Target, an acylphosphatase from Candidatus Methanollivieraceae (possibly one domain of it): MRLKAMISGRVHDIGYRVFLTNIALEFGTDRFNVFNTFMEGKESVVCLIDAEEEILNALKERINTQIPDGVIIEEIKYADYKNTVPPIERCMQVLKNRRFLACENVPQQNVSFCVHQIRDLIAFSRHEIKDFVAYANL

Starting binder, a 118-residue nanobody: EVQLQESGGGLVQAGGSLRLSCAASGSISNIINRGWYRQAPGKQREVVAVITSDGSTNYVDSVKGRFTISRDNAKNTVYLQMNSLKPEDTAVYYCNVLRFNGDTYSEWGKGTLVTVSS

Modelled complex:
């Protein structure tokens, strides 16, 4: 089943896309994309996930309840997604290529955390997803 | 069925302080965050400060270091301490609870006017 999450608020360039990608890796999701956009002039992040219904419900719960420091959520909308969701490695590569922009507006005390999250994505490959999930659950 | 009641607004000179309160009636479940938004005349409503369900706080840059959000879970109340007030802080301040039931939805207070004179 395919899900689109549209998350609006203070959500750009503060490590939120990296945070959401790590949640997807934690659940072993291999079909995932995340990107910045604007909806009605408001900063927004879109997540696309293709997984079993039980996993999608758990992902919604995690997105609703785990908000990283520096992120302000004003609205989340969920919808069925009708198009193909790309492999998670594609958005990991985009985030690696744009790591300085992804952390550009992070508060000074959180810069190290944001850079660390991007570094962890760079270090992981698809064959290491199980090890990352076990580590993140600690 | 949750009702939000703001108090503590008013007129204050620049450099002064105000403390806003938002009491909620009834139980609130499935909370993403609680907080404060403001709307100046002719402008869009903007977020000011939020406190997430785990107690973490976040602020818009223009108020950081001057405003402090806090909560008292026993009284089901959220506070906004506003220090070093500036004329640009003049707005109607709205209490908000962001909840989820599938999609998210907001519950709003009626608003309280804060006027900062120069």
């Amino acid at each position: 089943m395919r899900l689109k999450a549209m998350i609006s608020g203070r959500v750009h360039d503060i490590g939120y896309r990296v945070f959401l990608t790590n949640i997807a890796l934690e659940f072993g999701t291999d079909r995932f994309n995340v990107f910045n956009t604007f909806m009605e002039g408001k900063e927004s992040v879109v997540c696309l996930i293709d997984a079993e219904e039980e996993i999608l419900n758990a992902l919604k719960e995690r997105i609703n309840t785990q908000i990283p420091d520096g992120v302000i959520i004003e609205e989340i909308k969920y919808a069925d997604y009708k198009n193909t969701v790309p492999p998670i490695e594609r958005c990991m590569q985009v985030l690696k290529n744009r790591r300085f922009l992804a952390c550009e507006n992070v508060p000074q005390q959180n810069v190290s955390f944001c850079v660390h999250q991007i570094r962890d994505l760079i270090a992981f490959s698809r064959h290491e997803i199980k090890d990352f999930v076990a580590y993140a659950n600690l | 069925e949750v009702q939000l009641q703001e108090s503590g607004g008013g007129l204050v000179q620049a450099g002064g302080s105000l403390r806003l309160s938002c009491a909620a009636s009834g139980s609130i479940s499935n909370i993403i965050n609680r907080g404060w938004y403001r709307q100046a005349p002719g402008k869009q409503r903007e977020v000011v400060a939020v406190i997430t369900s785990d107690g973490s706080t976040n602020y818009v840059d223009s108020v950081k270091g001057r405003f402090t959000i806090s909560r008292d879970n026993a009284k089901n109340t959220v506070y906004l301490q506003m220090n070093s007030l500036k004329p640009e802080d003049t707005a109607v301040y709205y209490c908000n609870v962001l909840r989820f039931n599938g999609d998210t939805y907001s519950e709003w207070g009626k608003g309280t006017l804060v006027t900062v004179s120069s």

The site on the target spans a helix (Lys60, Glu61, Asn64, Thr65), a loop from Ile67 to Ile73, a strand from Glu74 to Tyr78, and Arg10 on another loop. Residues are numbered sequentially along each chain, not by an antibody scheme. All structures and binding effects here come from computational prediction, not from experiments. Each variant is built on the current lead and compared with it.

## Variant 1: T52G/N58S/L98D

In the binder's CDR2, Thr52 grazes target Ile67, while Asn58 hydrogen-bonds to the Gly70 backbone and rests against Gly70 and Ile72. Leu98, in CDR3, lies on target Ile73 and Glu74. The variant is predicted to bind far worse and has no reliable pose. An aspartate beside target Glu74 may be repelled, but the other substitutions could also contribute.

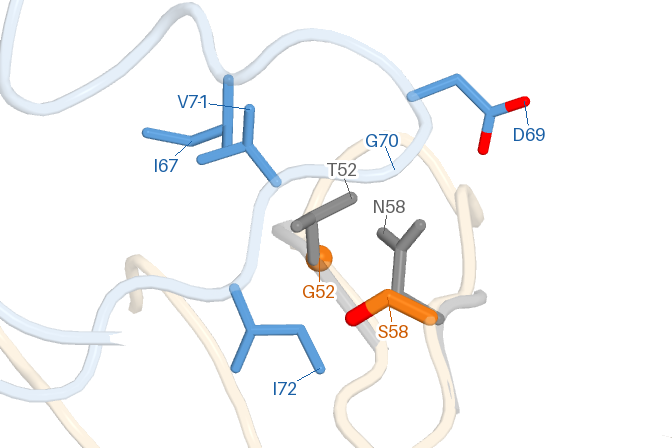
N58S and T52G near target Ile67, Gly70 and Ile72, with old side chains gray, new ones orange and target residues blue. These views use one predicted model apiece and draw its polar contacts as dashes; a bond that most other predictions lack is treated as absent in the text.

## Variant 2: L98I/T104L

Binder Leu98 changes along with CDR3's Thr104, which contacts target Ile76 and hydrogen-bonds to its backbone. The pair is computed to be highly unfavorable, with no dependable placement. Leucine lacks threonine's hydroxyl and isoleucine branches closer to the backbone than leucine, so either could disturb the fit along the target strand.

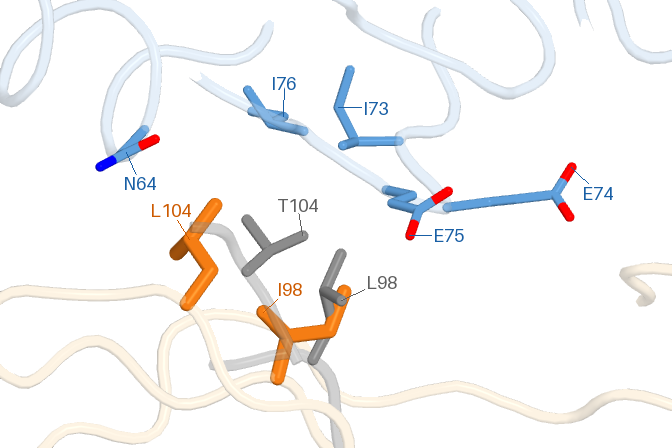
T104L and L98I beside target Ile73, Glu74 and Ile76.

## Variant 3: N58D/F100M/D103H

Binder Asn58 bonds to target Gly70. In CDR3, Phe100 leans on target Asn64 and Asp103 hydrogen-bonds to the Tyr78 backbone. By the score, this variant is far inferior. Its docking is uncertain, and with three contact points altered, the cause is too.

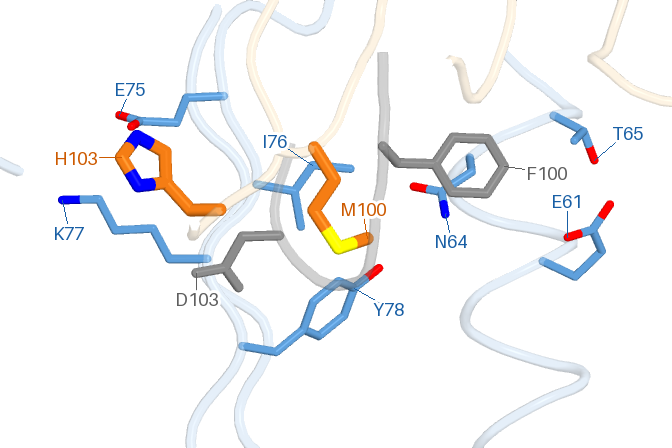
D103H and F100M near target Asn64, Lys77 and Tyr78.

## Variant 4: N58W/Y59L/F100L

Binder Asn58 and Phe100, on target Gly70 and Asn64 respectively, change together with Tyr59, whose backbone hydrogen-bonds to target Arg10. The set is predicted to be severely damaging, and no convincing complex emerges. Tryptophan may crowd the target loop, though its effect is not isolated.

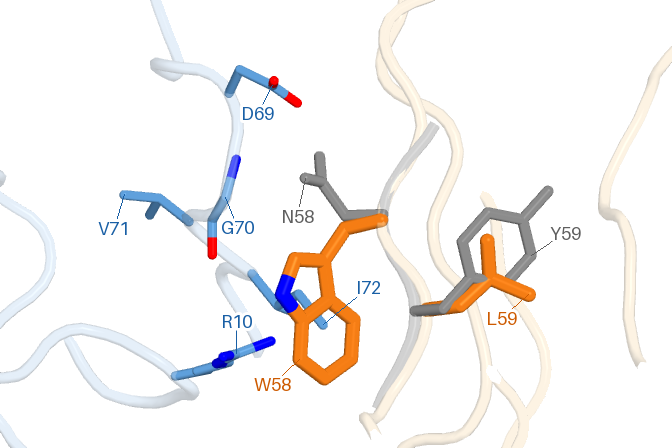
N58W and Y59L by target Arg10, Gly70 and Ile72.

## Variant 5: F100Y/G102N

Binder Phe100 sits against target Asn64, and Gly102 only brushes Asn64 and Tyr78. This variant is predicted to bind better and becomes the current lead. Tyr100 keeps the Asn64 contact and adds a hydrogen bond to target Glu61, while Asn102 gains one to Lys60. Both plausibly suit the charged helix surface, but their contributions cannot be separated.

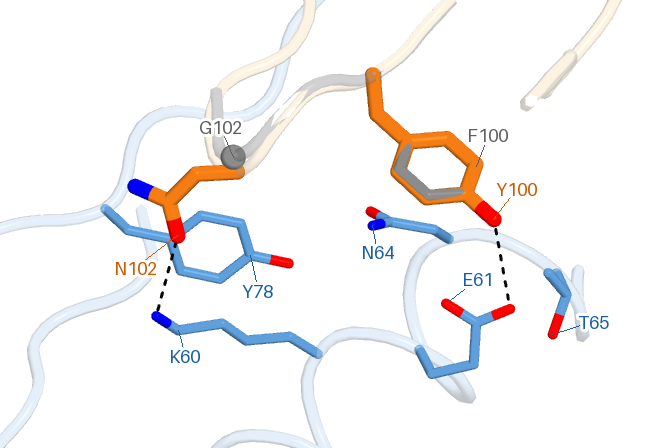
F100Y and G102N with target Lys60, Glu61 and Asn64.

## Variant 6: I32L/N33M/D103E

In the binder's CDR1, Ile32 touches target Asn64 and Ile73, and Asn33 hydrogen-bonds to the Ile73 backbone. Binder Asp103 meets target Lys77 and the Tyr78 backbone. Predicted binding is much worse, without a trustworthy pose. Methionine cannot replace asparagine's hydrogen bonding, and the longer glutamate may overshoot its partner.

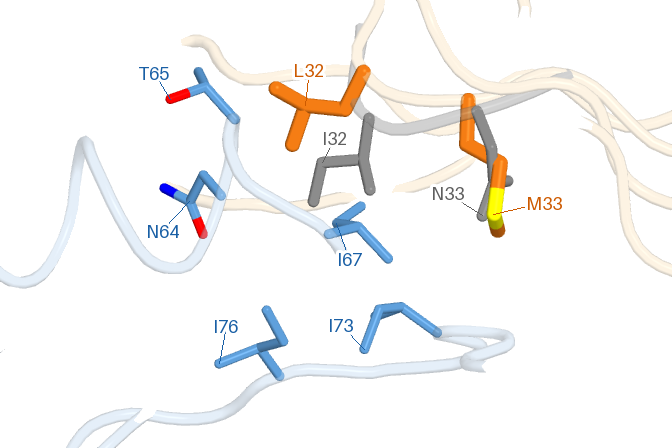
I32L and N33M near target Asn64, Ile73 and Ile76.

## Variant 7: N58S/D103N

Binder Asn58 engages target Gly70 and Ile72, and Asp103 engages Lys77 and Tyr78. The result is far inferior by the score. The nanobody docks differently, with Ser58 making no consistent contact and Asn103 keeping the aspartate's partners. That casts suspicion on the serine without proving it responsible.

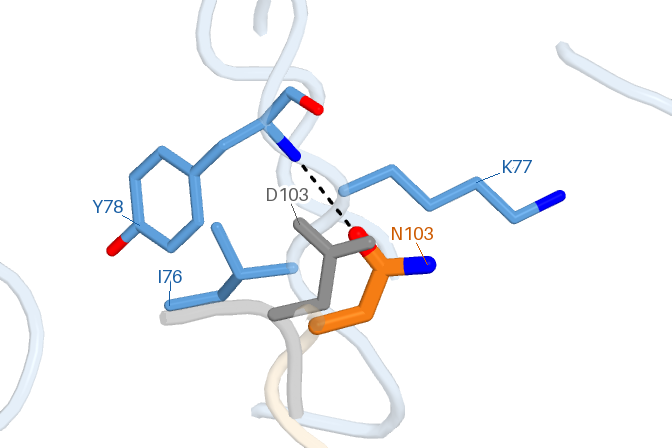
D103N beside target Ile76, Lys77 and Tyr78.

## Variant 8: N58G

Binder Asn58 alone is replaced, removing the side chain that lies against target Gly70 and Ile72. The substitution is computed to be favorable and is carried forward.

Gly58 itself only skims the target loop, but its neighbors gain hydrogen bonds. Binder Ser56 bonds to the target's Ile67 backbone, and the backbone of binder Thr57 bonds to Asp69 and to the Gly70 backbone. Glycine's small size or flexibility probably lets CDR2 settle against the loop in a way that even serine does not.

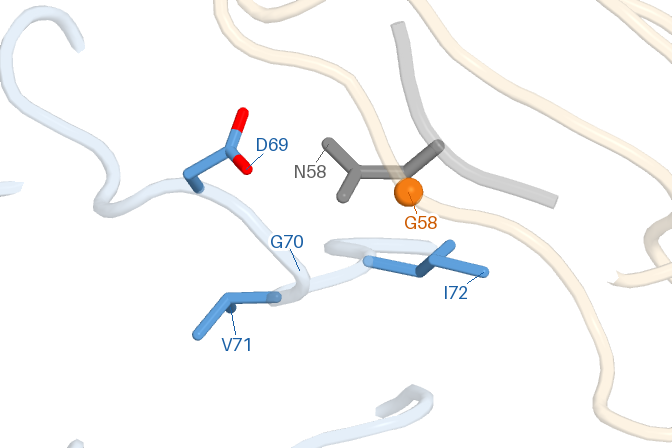
N58G against target Asp69, Gly70, Val71 and Ile72.

## Variant 9: L98H

Binder Leu98, resting on target Ile73 and Glu74, becomes histidine. This single substitution is predicted to be very damaging and leaves the binding mode unresolved. A flat, polar ring likely cannot reproduce leucine's nonpolar fit.

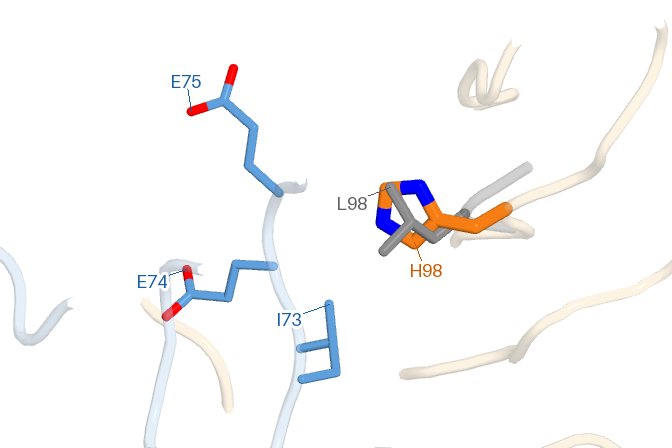
L98H next to target Ile73, Glu74 and Glu75.

## Variant 10: V50F/L98S

The binder's Val50, in CDR2, contacts target Ile72, and Leu98 covers neighboring Ile73 and Glu74. The variant is predicted to bind far worse, with no credible pose. Phenylalanine may overfill one spot while serine underfills the other.

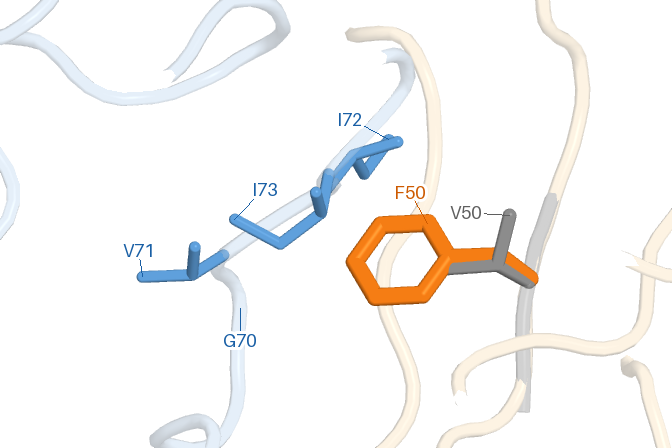
V50F near target Gly70, Ile72 and Ile73.

## Variant 11: S56T/Y100E

Binder Ser56 bonds to the target's Ile67 backbone, while Tyr100 bonds to Glu61 and lies against Glu61 and Asn64. The computed effect is strongly unfavorable, and the docking is unreliable. Glu100 would lose the ring and bring a negative charge toward target Glu61, a plausible cause, although S56T is not cleared.

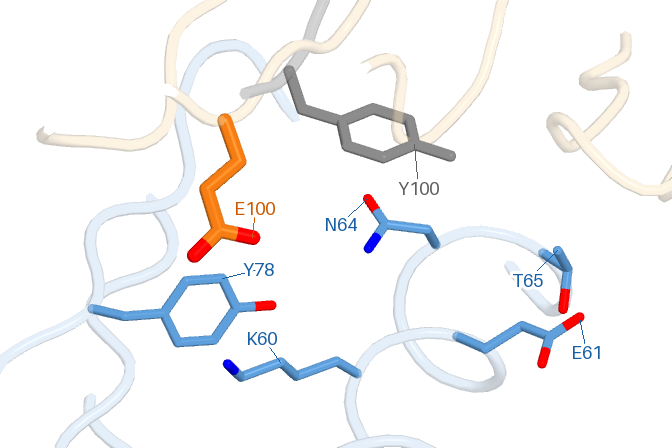
Y100E by target Lys60, Glu61 and Asn64.

## Variant 12: L98G

Binder Leu98 loses the whole side chain that meets target Ile73 and Glu74. By the score the variant is far inferior, and it finds no well-defined pose. Unlike at binder position 58, glycine here probably just leaves a gap. Together with L98H, this suggests that both size and nonpolar shape matter.

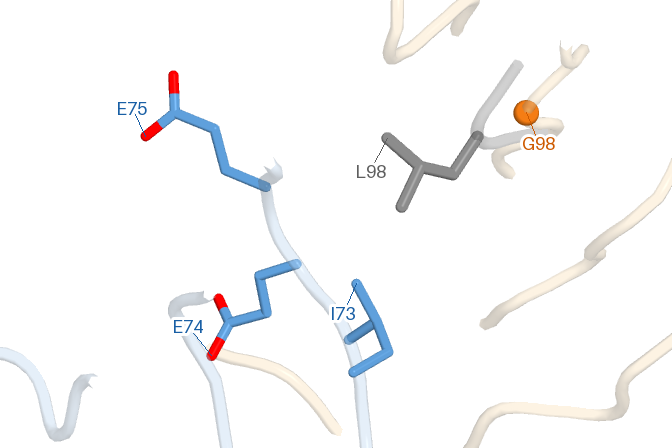
L98G beside target Ile73, Glu74 and Glu75.

## Variant 13: T57A/D103N/T104S

Binder Thr57 bonds through its backbone to target Asp69 and Gly70. Asp103 meets target Lys77 and Tyr78, and Thr104 pairs with the Ile76 backbone. The combination is predicted to be advantageous and takes over as the current lead.

All three new residues keep their predecessors' contacts. Elsewhere, binder Ser56 now rests on target Asp69, and Tyr100 reaches target Thr65. Trimming the threonines may allow a closer fit, but no substitution can be credited alone. Asn103 is evidently acceptable in this setting, which fits the suspicion of Ser58 in variant 7.

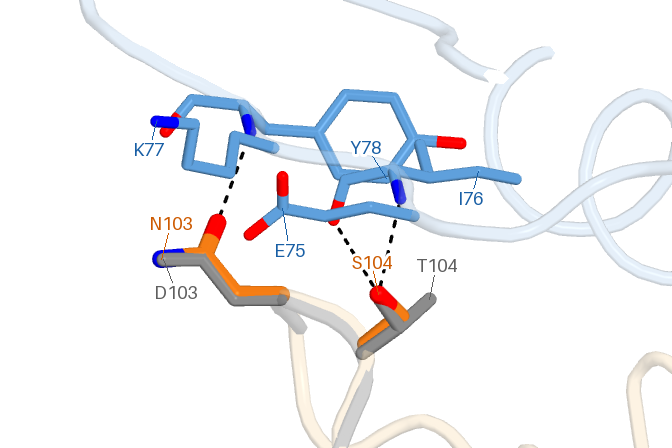
T104S and D103N along target Ile76, Lys77 and Tyr78.

## Variant 14: A57Y/L98H

Binder Ala57 makes the backbone bonds to target Asp69 and Gly70, and Leu98 sits on Ile73 and Glu74. Binding is predicted to be much worse, with no firm placement. L98H had this effect by itself on an earlier lead, so little can be learned about the tyrosine.

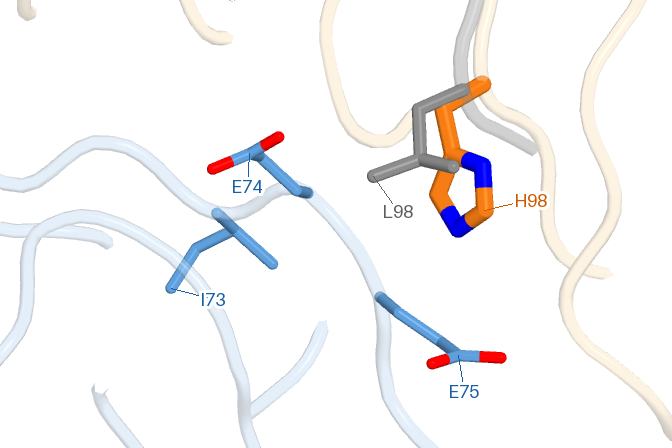
L98H near target Ile73, Glu74 and Glu75.

## Variant 15: I31D/L98Y/Y100I

Binder Ile31, in CDR1, lightly touches target Asn64. Leu98 lies on target Ile73 and Glu74, and Tyr100 spans Glu61, Asn64 and Thr65. These substitutions are computed to be very unfavorable and yield no reliable complex. Ile100 cannot make the side-chain bond to target Glu61, and a ring at binder position 98 may again fit poorly.

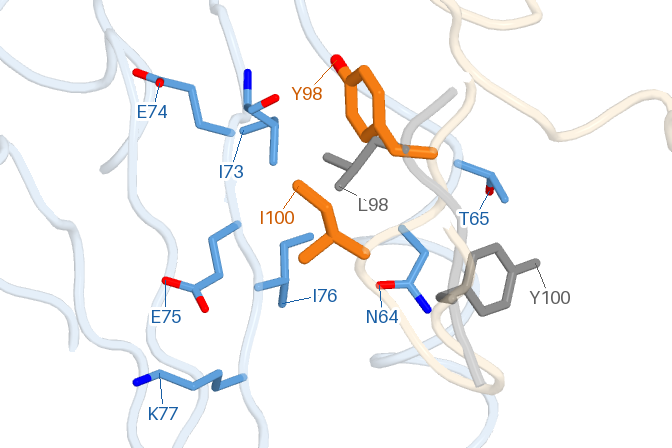
Y100I and L98Y with target Asn64, Thr65, Ile73 and Glu74.

## Variant 16: N102L/S104H

Binder Asn102 bonds to target Lys60 and touches Tyr78, while Ser104 bonds to the Ile76 backbone. The pair is predicted to be highly damaging, leaving the pose in doubt. Leucine gives up the bond to the lysine, and histidine may be too bulky where the two backbones meet.

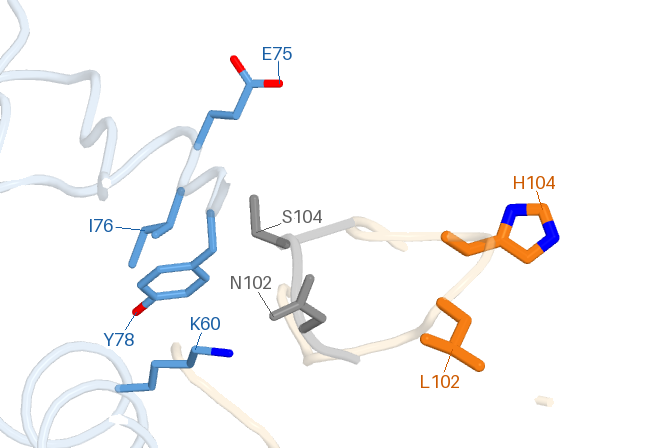
S104H and N102L near target Lys60, Ile76 and Tyr78.

## Variant 17: Y59D/L98F/Y100E

Binder Tyr59 now only grazes target Arg10 and Ile72. Leu98 still contacts target Ile73 and Glu74, and Tyr100 the helix around Glu61. The variant is far inferior by the score and lacks a dependable pose. Likely contributors are the loss of leucine's shape and the placement of a glutamate near target Glu61.

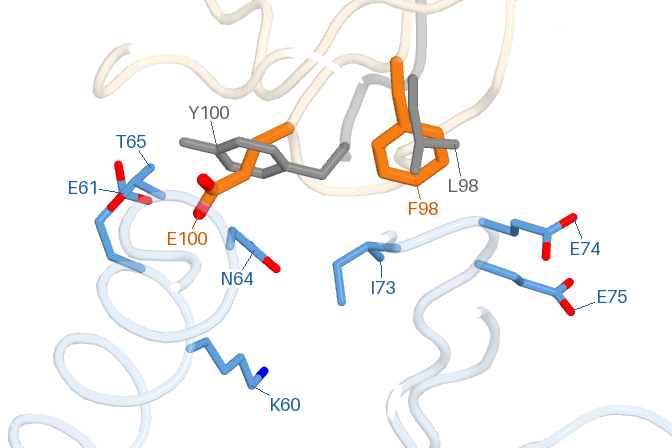
Y100E and L98F by target Glu61, Asn64, Ile73 and Glu74.

## What this target wants

The best design is variant 13, carrying T57A/N58G/F100Y/G102N/D103N/T104S. It is predicted to bind far better than the starting nanobody, and its interface is modelled with confidence.

Final sequence: EVQLQESGGGLVQAGGSLRLSCAASGSISNIINRGWYRQAPGKQREVVAVITSDGSAGYVDSVKGRFTISRDNAKNTVYLQMNSLKPEDTAVYYCNVLRYNNNSYSEWGKGTLVTVSS

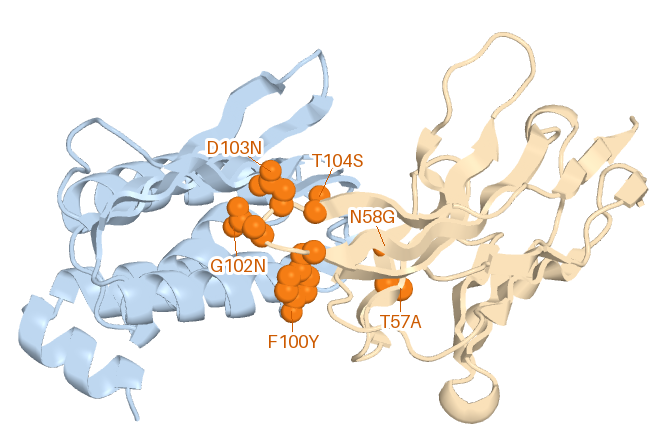
The final complex, with the target pale blue, the binder pale orange and side chains that differ from the start as orange spheres.

The predictions favor nonpolar contact in the middle of the site, with binder Leu98 on target Ile73 and Glu74. Every variant replacing that leucine fares far worse, though only histidine and glycine are tried alone. Binder Ile32, Val47 and Val50 add packing around target Ile72 and Ile73, and Asn33 bonds to the Ile73 backbone. The framework's Tyr37 on target Glu74 and its Asp61 salt bridge to target Arg10 remain untested.

On either side, the predictions favor close backbone contact through small residues. Binder Gly58 and Ala57 suit the target loop at Asp69 and Gly70. Along the strand, a small hydroxyl residue at binder position 104 and asparagine or aspartate at 103 serve the backbones of target Ile76 and Tyr78. The helix appears to prefer uncharged hydrogen-bonding partners, with binder Tyr100 at target Glu61 and Asn102 at Lys60.

The clearest thing to avoid is replacing binder Leu98. On the weaker evidence of combined substitutions, the predictions also disfavor bulk at binder positions 50, 58 and 104, and a negative charge facing target Glu61.